Mutating a nanobody against gamma-glutamylcyclotransferase

The target is gamma-glutamylcyclotransferase from Oceanidesulfovibrio, possibly a single domain of it.

Target sequence: MSHHPSSNESALRVFVYGTLKHGYGNHFRLCLEYLQRIPGLVRGRVVDRPEGFPTLFVPMTDILAAGTPDMHADCRLTDTPAFQEVPAGNPADVHCPPPPAPWRYVAGEIYTFGDGTRRLRELDMLEDFIPNEPSMYCRVVLRVHTSQGTLPCWAYISPHSARFEAEHAGSP

Starting nanobody, numbered sequentially rather than by an antibody scheme: QVQLQESGGGLVQAGGSLRLSCVASGRGASKYIYVWFRQAPGKERKFVAAIGRGTTIYAESVKGRFTISRDNAKNTVHLQMNSLKPEDTAVYYCHSILPRSGVSYWGKGTQVTVSS

Predicted starting complex, target first:
């Protein structure tokens, strides 16, 4: 496979889900430029909050890492060789059975940004995430299933996925 | 809904300073991100600086010269502009964004003119 010169840039991949795409689409154009946008799937559950913001819960075993104050390290983290493992099959591609309750496949999009450190800081501000502080959302690395395999991506999810999992164990 | 009122614009000589203010009113104003944009004649609005709950972001062209700050008790956002250049001439707009939702509001703008 040929190596492209752009692969040496600090690129940032973020999975965006639910109806929030409409709210941020125009803002991305005004404030954030992206290089690529492709479809993706994660295991999880999207729940509408009373405040009107969809929130993603995921299986705790799907969380590969949590966001830190070190934006440079976080940008490089998704290139970690262990996160690039080729799993046996892509459960979302072909003959995948549904995930066990309470989980479903959640559709979204992977946005790829250049200048990853700056973009990550901007996204943290937009999602109201501050590392090591109570926040409405937390930032984690998930494997996102695409038509070409899986990609490790940052995502902003509920800080309460463990509680959600415990409360809804076995529930459809 | 948040209403935004900018002030502090004017005419200043190159090398001088101005301090812009944006007073935000409305329910939940302290929860919003505040952004300064500017628009030179015949050009698109461009990002200048943003302030959220503990972070600030600056356009490269203004780093080291401009400082954004907020006073949540007064629901006021400031843009301190130092070492002004003729290229900083523009209408400066305050913009508010509610995180996650994308709900946003614009002020009417305040003119900044930097003469050589």
């Amino acid at each position: 496979m040929s190596h492209h010169p752009s692969s040496n840039e600090s690129a940032l991949r973020v999975f965006v889900y639910g109806t929030l795409k409409h709210g941020y689409g125009n803002h991305f154009r005004l404030c954030l430029e992206y290089l690529q946008r492709i479809p993706g799937l994660v295991r999880g559950r999207v729940v509408d909050r009373p405040e009107g913001f969809p929130t993603l819960f995921v299986p705790m075993t799907d969380i590969l890492a949590a966001g830190t104050p070190d934006m440079h390290a976080d940008c490089r983290l998704t290139d970690t060789p262990a996160f690039q493992e080729v799993p046996a099959g892509n459960p979302a591609d072909v003959h995948c059975p549904p995930p066990p309750a309470p989980w479903r496949y959640v559709a979204g999009e992977i946005y790829t940004f250049g200048d990853g450190t700056r973009r990550l800081r901007e996204l943290d501000m937009l999602e109201d995430f501050i590392p090591n502080e109570p926040s409405m959302y937390c930032r984690v690395v998930l494997r996102v299933h695409t038509s070409q395999g899986t990609l490790p991506c940052w995502a902003y999810i509920s800080p309460h996925s463990a509680r959600f999992e415990a409360e809804h164990a076995g529930s459809p | 809904q948040v209403q935004l009122q900018e002030s502090g614009g004017g005419l200043v000589q190159a090398g001088g300073s101005l301090r812009l203010s944006c007073v935000a009113s409305g329910r939940g104003a302290s929860k919003y991100i505040y952004v300064w944009f500017r628009q030179a004649p015949g050009k698109e609005r461009k990002f200048v600086a943003a302030i959220g709950r503990g972070t600030t972001i600056y356009a490269e062209s203004v780093k080291g010269r401009f400082t954004i700050s907020r006073d949540n008790a007064k629901n006021t956002v400031h843009l301190q502009m130092n070492s002004l250049k003729p290229e900083d001439t523009a209408v400066y707009y305050c913009h508010s964004i509610l995180p996650r939702s994308g709900v946003s509001y614009w002020g009417k703008g305040t003119q900044v003119t930097v003469s050589s």

All structures and outcomes here are computed predictions, untested by experiment.

Step 1. The binder mutations T56Q in CDR2 and I97T in CDR3 give a predicted loss against the starting sequence, our first baseline. Both make a side chain more polar. Neither design can be placed reliably on the target, so contacts offer no explanation.

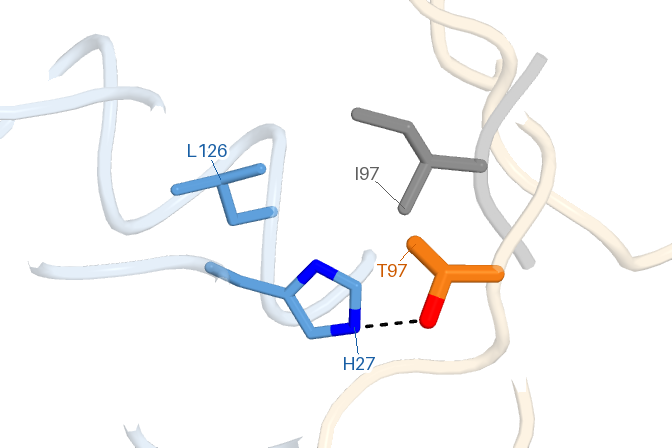
Binder mutation I97T near target H27 and L126, with the old side chain gray, the new one orange and target residues blue. These views use one predicted model apiece and draw its polar contacts as dashes; the text goes by what most predictions agree on, which may be fewer bonds.

Step 2. Making R100G and S101G in the binder's CDR3 is computed to be unfavorable. Two glycines remove a positive charge and may loosen the loop, but the binding position is uncertain both before and after.

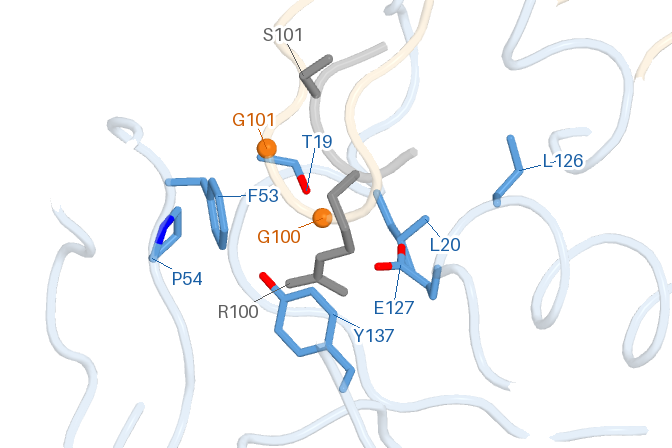
Binder mutations R100G and S101G with target F53, P54, L126, E127 and Y137.

Step 3. With A50F in CDR2 and R100Y in CDR3, the binder comes out behind in the prediction. The added aromatic rings produce no dependable placement, leaving the cause unclear. The starting sequence remains the baseline.

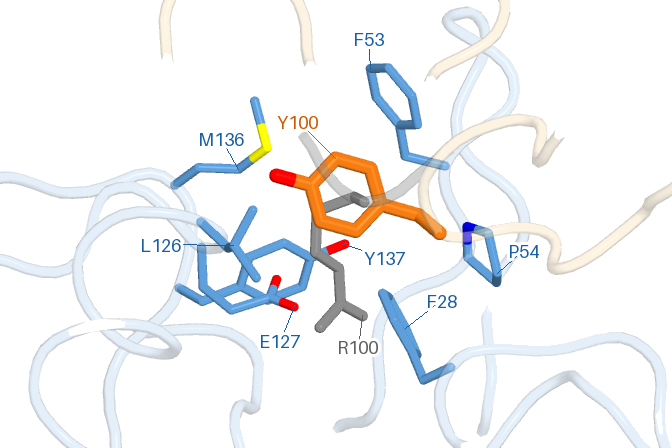
Binder mutation R100Y with target F53, L126, E127 and Y137.

Step 4. G54S in CDR2 and G102Y in CDR3 improve predicted binding, and this binder becomes the baseline. A credible complex now appears. Binder S54 only grazes target I130, while binder Y102 rests against target Y24 and H27 and hydrogen-bonds to E127. Tyrosine suits such a mixed patch, offering a ring to the aromatic residues and a hydroxyl to the acid. It is the likelier contributor, though neither mutation is tested alone.

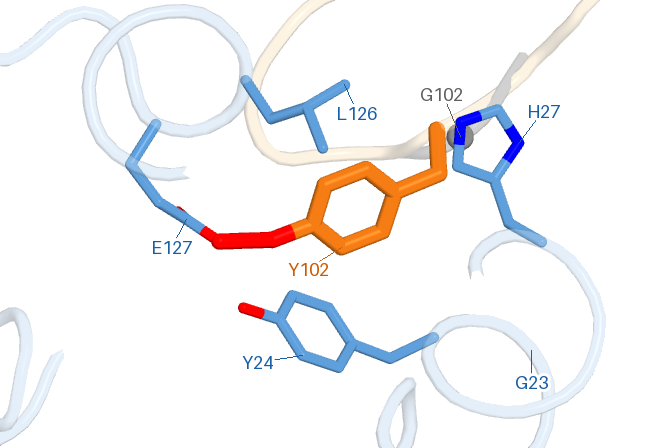
Binder mutation G102Y with target Y24, H27 and E127.

Step 5. The CDR3 pair I97L and S104N is predicted to be harmful. In the baseline, binder I97 sits against target H27 and L126, and binder S104 brushes H27. The variant has no reliable placement. Leucine is as hydrophobic as isoleucine but branches differently, so shape may matter, although the asparagine could also be responsible.

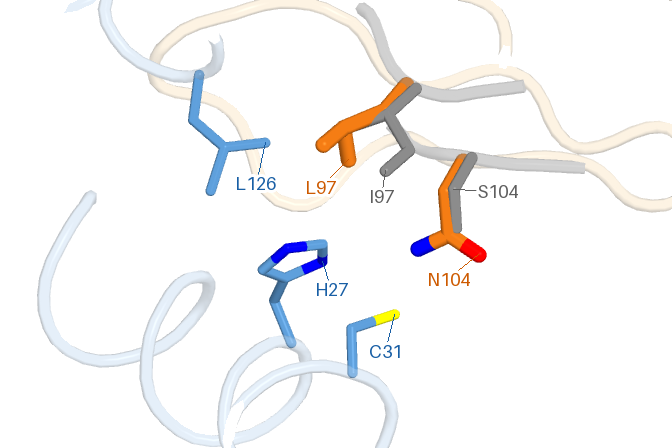
Binder mutations I97L and S104N with target H27, C31 and L126.

Step 6. S30D in CDR1 together with R100P in CDR3 brings a large predicted loss. Binder S30 makes no lasting contact, but binder R100 lies along target F53, E127, M136 and Y137, and its backbone hydrogen-bonds to that of L126. Proline lacks both arginine's reach and a backbone NH, which may explain why the complex becomes uncertain.

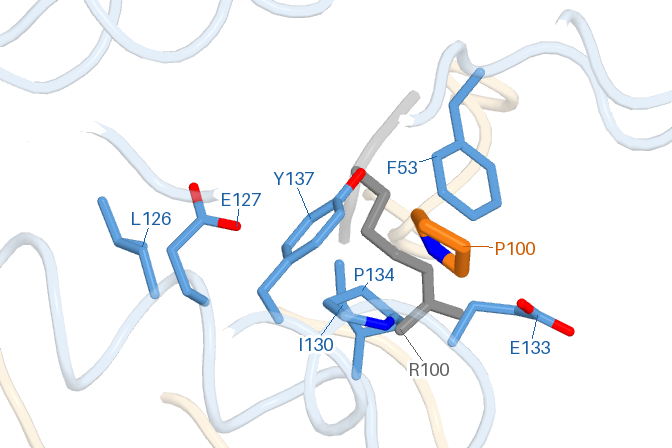
Binder mutation R100P with target F53, L126, E127 and Y137.

Step 7. Combining S54Y in CDR2 with I97L in CDR3 sharply reduces predicted binding, and the binder's position is no longer well defined. A bulky ring replaces the serine at the edge of target I130, while leucine again alters the side chain facing target H27 and L126. The setback exceeds that of step 5, so the tyrosine may add a penalty of its own.

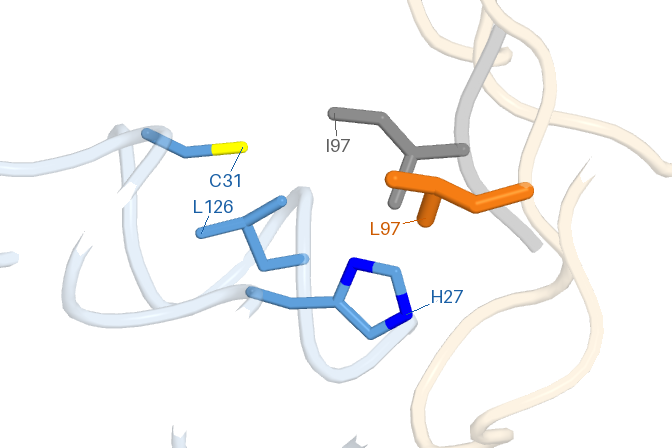
Binder mutation I97L with target H27, C31 and L126.

Step 8. R53F in CDR2 and I97R in CDR3 are computed to be strongly unfavorable. Binder R53 forms a salt bridge with target D128 and leans on I130; phenylalanine cannot supply that charge. Meanwhile, arginine at binder position 97 puts a charge where a hydrophobic side chain met target L126. Either mismatch could account for the lack of a trustworthy complex.

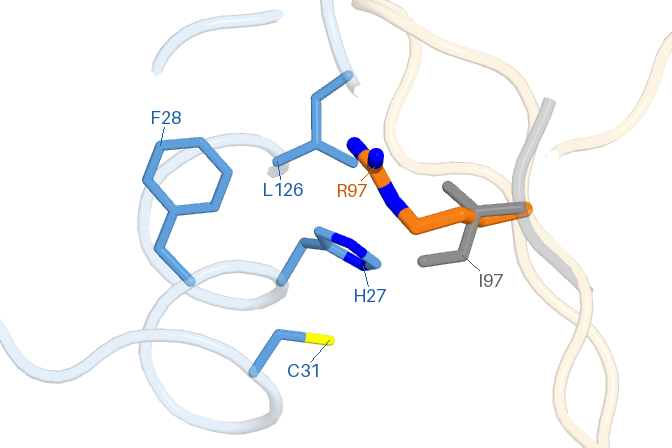
Binder mutation I97R, overlaid on the baseline complex, with target H27, F28 and L126.

Step 9. The binder carrying R100Q and Y102I in CDR3 comes out far behind in the prediction. Both original residues contact target E127. Glutamine removes the positive charge near this acid, and isoleucine removes the hydroxyl bonded to it, along with the ring against target Y24 and H27. These losses plausibly explain why no clear binding position remains.

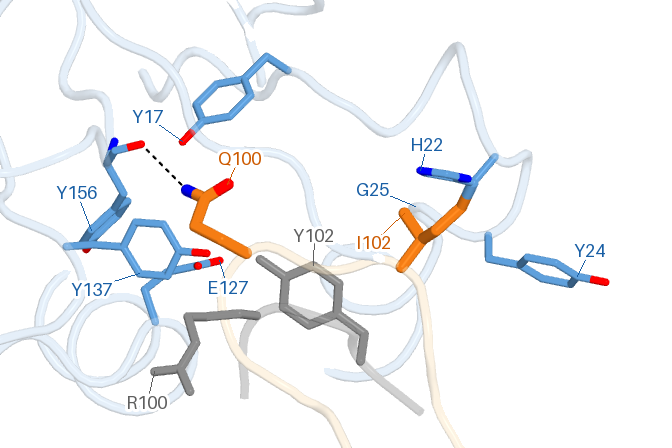
Binder mutations R100Q and Y102I with target Y24, E127 and Y137.

Step 10. With A29V and S30D in the binder's CDR1, predicted binding is essentially unchanged, and the baseline stays. Neither position holds a contact with the target before or after. Tolerance of S30D here suggests that R100P was the main problem in step 6.

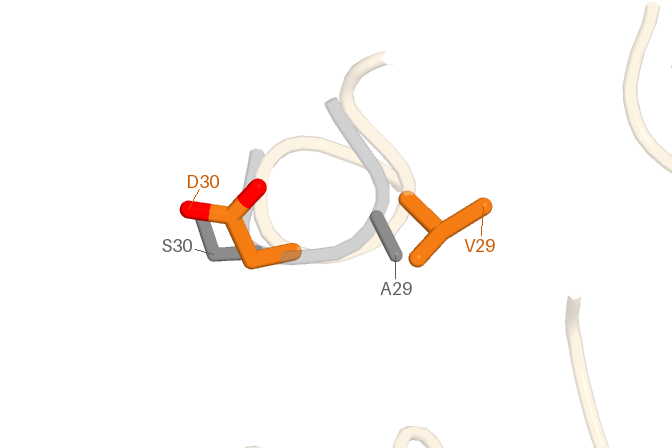
Binder mutations A29V and S30D, with no target residue near enough to draw.

Step 11. A large predicted loss follows R100D and Y102H in CDR3. Aspartate reverses the charge beside target E127 and may repel it. Histidine keeps a ring but is shorter than tyrosine, so it may miss the hydrogen bond to that residue. With no dependable complex, the two effects cannot be examined.

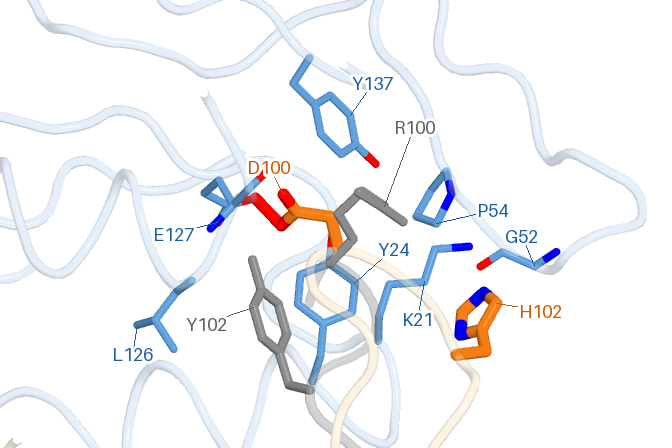
Binder mutations R100D and Y102H with target Y24, L126, E127 and Y137.

Step 12. G52P and I57V in CDR2 are predicted to be very harmful. In the baseline, binder G52 just reaches target M125, and binder I57 lies across R121, E122 and M125 on a target helix. Proline restricts the backbone and valine offers less surface to the helix; either might be why the placement becomes unreliable.

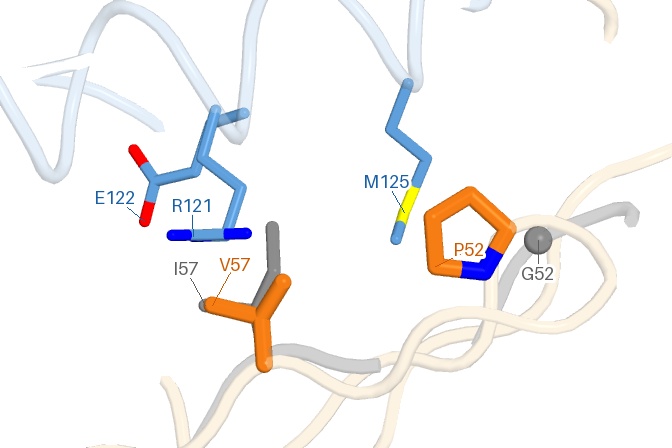
Binder mutations I57V and G52P, overlaid on the baseline complex, with target R121, E122 and M125.

Step 13. G52Y and T56I in CDR2 yield a predicted gain and are kept in the new baseline. Where glycine hardly met target M125, binder Y52 now presses against M125 and D128 and hydrogen-bonds to D128. Binder I56 only skims target R121, losing threonine's faint contact with M125, while neighboring binder T55 settles against both. The contacts point to tyrosine, again pairing its ring with a nonpolar surface and its hydroxyl with an acid, but its effect is not isolated.

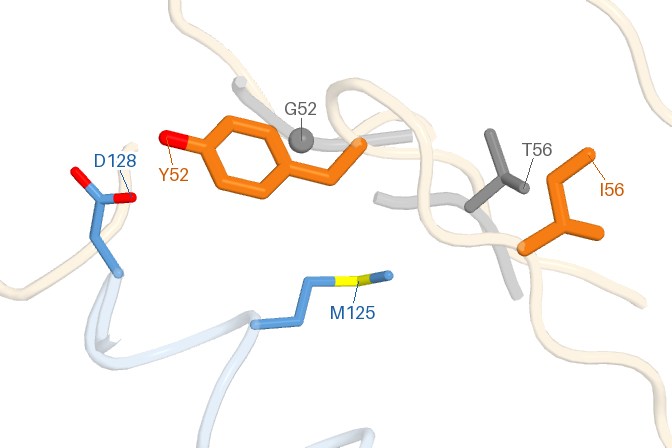
Binder mutations G52Y and T56I with target M125 and D128.

Step 14. Predicted binding is greatly reduced by A50V and I57L in CDR2, and the complex is left in doubt. Binder A50 lightly contacts target M125, and binder I57 now spans target R118, R121, E122 and M125. Both replacements remain hydrophobic, so crowding from valine or a poorer fit from leucine seems likelier than a polarity mismatch.

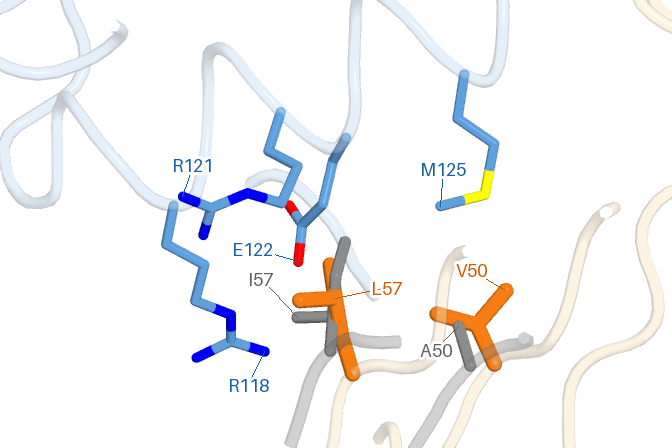
Binder mutations I57L and A50V with target R118, R121, E122 and M125.

Step 15. A29V in CDR1 and T55L in CDR2 are computed to be strongly favorable, and both enter the baseline. Binder T55 lay against target R121 and M125; L55 instead covers D124, M125 and I130, a largely nonpolar patch suited to leucine. Binder V29 remains out of contact, as in step 10, so leucine probably drives the gain.

The binder also shifts. Its framework F47 meets target F28, its Y52 reaches target I130, and its R53 hydrogen-bonds to the backbone of target P134. In exchange, binder I97 leaves target L126, and binder R100 gives up contact with target M136 and a salt bridge to D128.

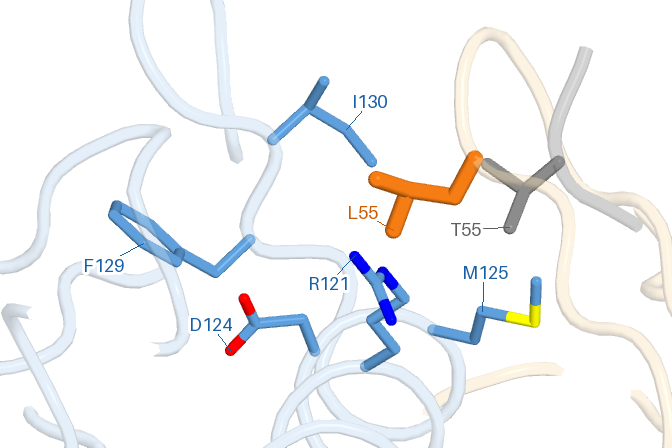
Binder mutation T55L with target R121, D124, M125 and I130.

Step 16. I33M in CDR1 plus Y52L in CDR2 puts the binder far behind in the prediction, without a convincing placement. Binder I33 fits against target M125 and L126, where a more flexible methionine may sit less snugly. Binder Y52 covers target M125, D128 and I130, and leucine cannot reproduce its hydrogen bond to D128.

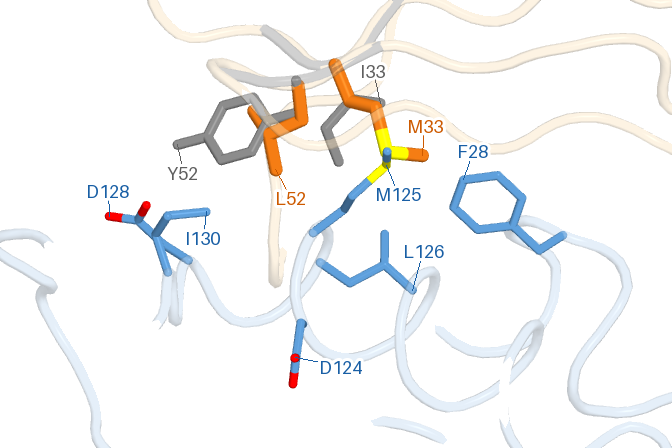
Binder mutations Y52L and I33M, overlaid on the baseline complex, with target M125, L126, D128 and I130.

Step 17. L55T in CDR2 and R100G in CDR3 cause a large predicted loss. The first undoes the leucine beside target M125 and I130. The second removes a side chain that salt-bridges to target E127, lies against Y137 and hydrogen-bonds to the backbone of P54. Earlier designs with binder T55 did have a defined complex, so its absence here suggests that losing the arginine matters.

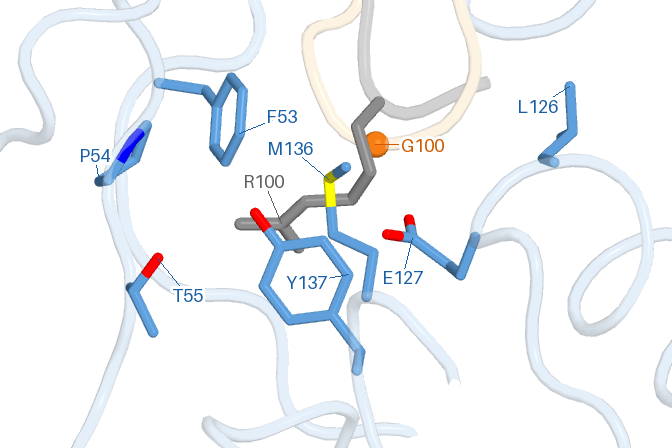
Binder mutation R100G with target P54, L126, E127 and Y137.

Step 18. The CDR3 mutations I97S and R100Y are predicted to be severely harmful, leaving the binder's position unresolved. Serine is probably too small and polar to replace binder I97 against target H27 and F28. Tyrosine offers bulk at binder position 100 but no salt bridge to target E127.

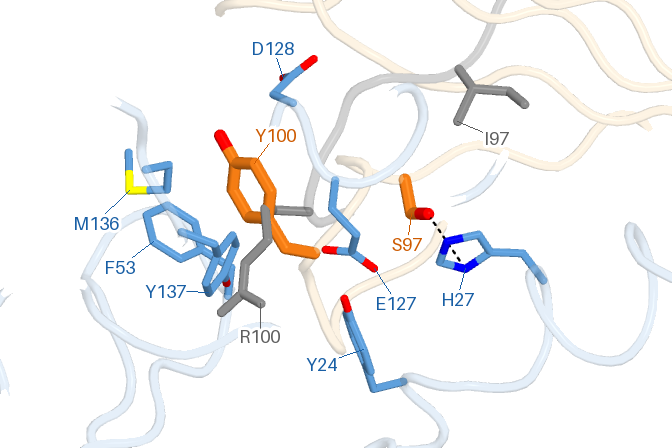
Binder mutations R100Y and I97S with target H27, E127 and Y137.

The best design comes from step 15 and carries A29V, G52Y, G54S, T55L, T56I and G102Y. Its predicted binding is much improved over the start, with moderate confidence in the modelled interface.

Final sequence: QVQLQESGGGLVQAGGSLRLSCVASGRGVSKYIYVWFRQAPGKERKFVAAIYRSLIIYAESVKGRFTISRDNAKNTVHLQMNSLKPEDTAVYYCHSILPRSYVSYWGKGTQVTVSS

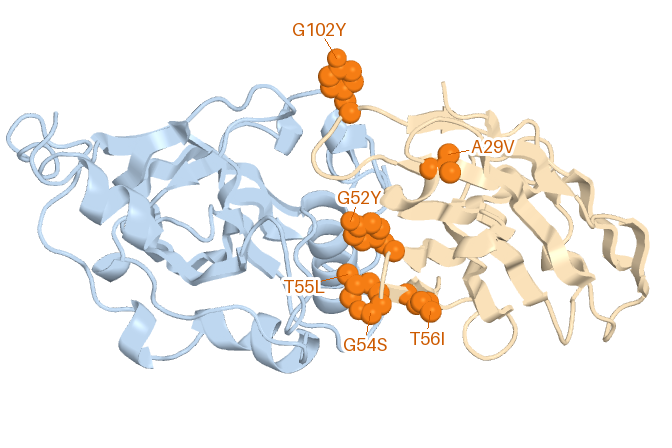
The final complex, with the target pale blue, the binder pale orange and side chains that differ from the start as orange spheres.

The predictions favor hydrophobic coverage around target M125, supplied by binder I33, A50, Y52, L55 and I57. A second patch, target H27 and F28, takes binder I97, with binder V35, F47 and A50 also meeting F28.

The target's acids favor positive charges and hydrogen-bond donors. Binder R53 pairs with target D128 and E133, binder R100 with E127, and the hydroxyls of binder Y52 and S54 with D128 and E133, respectively. Tyrosine is also favored at binder position 102, although its only final contact is with target G23.

The predictions argue against replacing either arginine, putting leucine or proline at binder position 52, enlarging A50 or S54, or altering I33, I57 or I97, even conservatively. Binder positions 29 and 30 appear tolerant. Because every step changes two residues, these preferences for single positions remain inferences.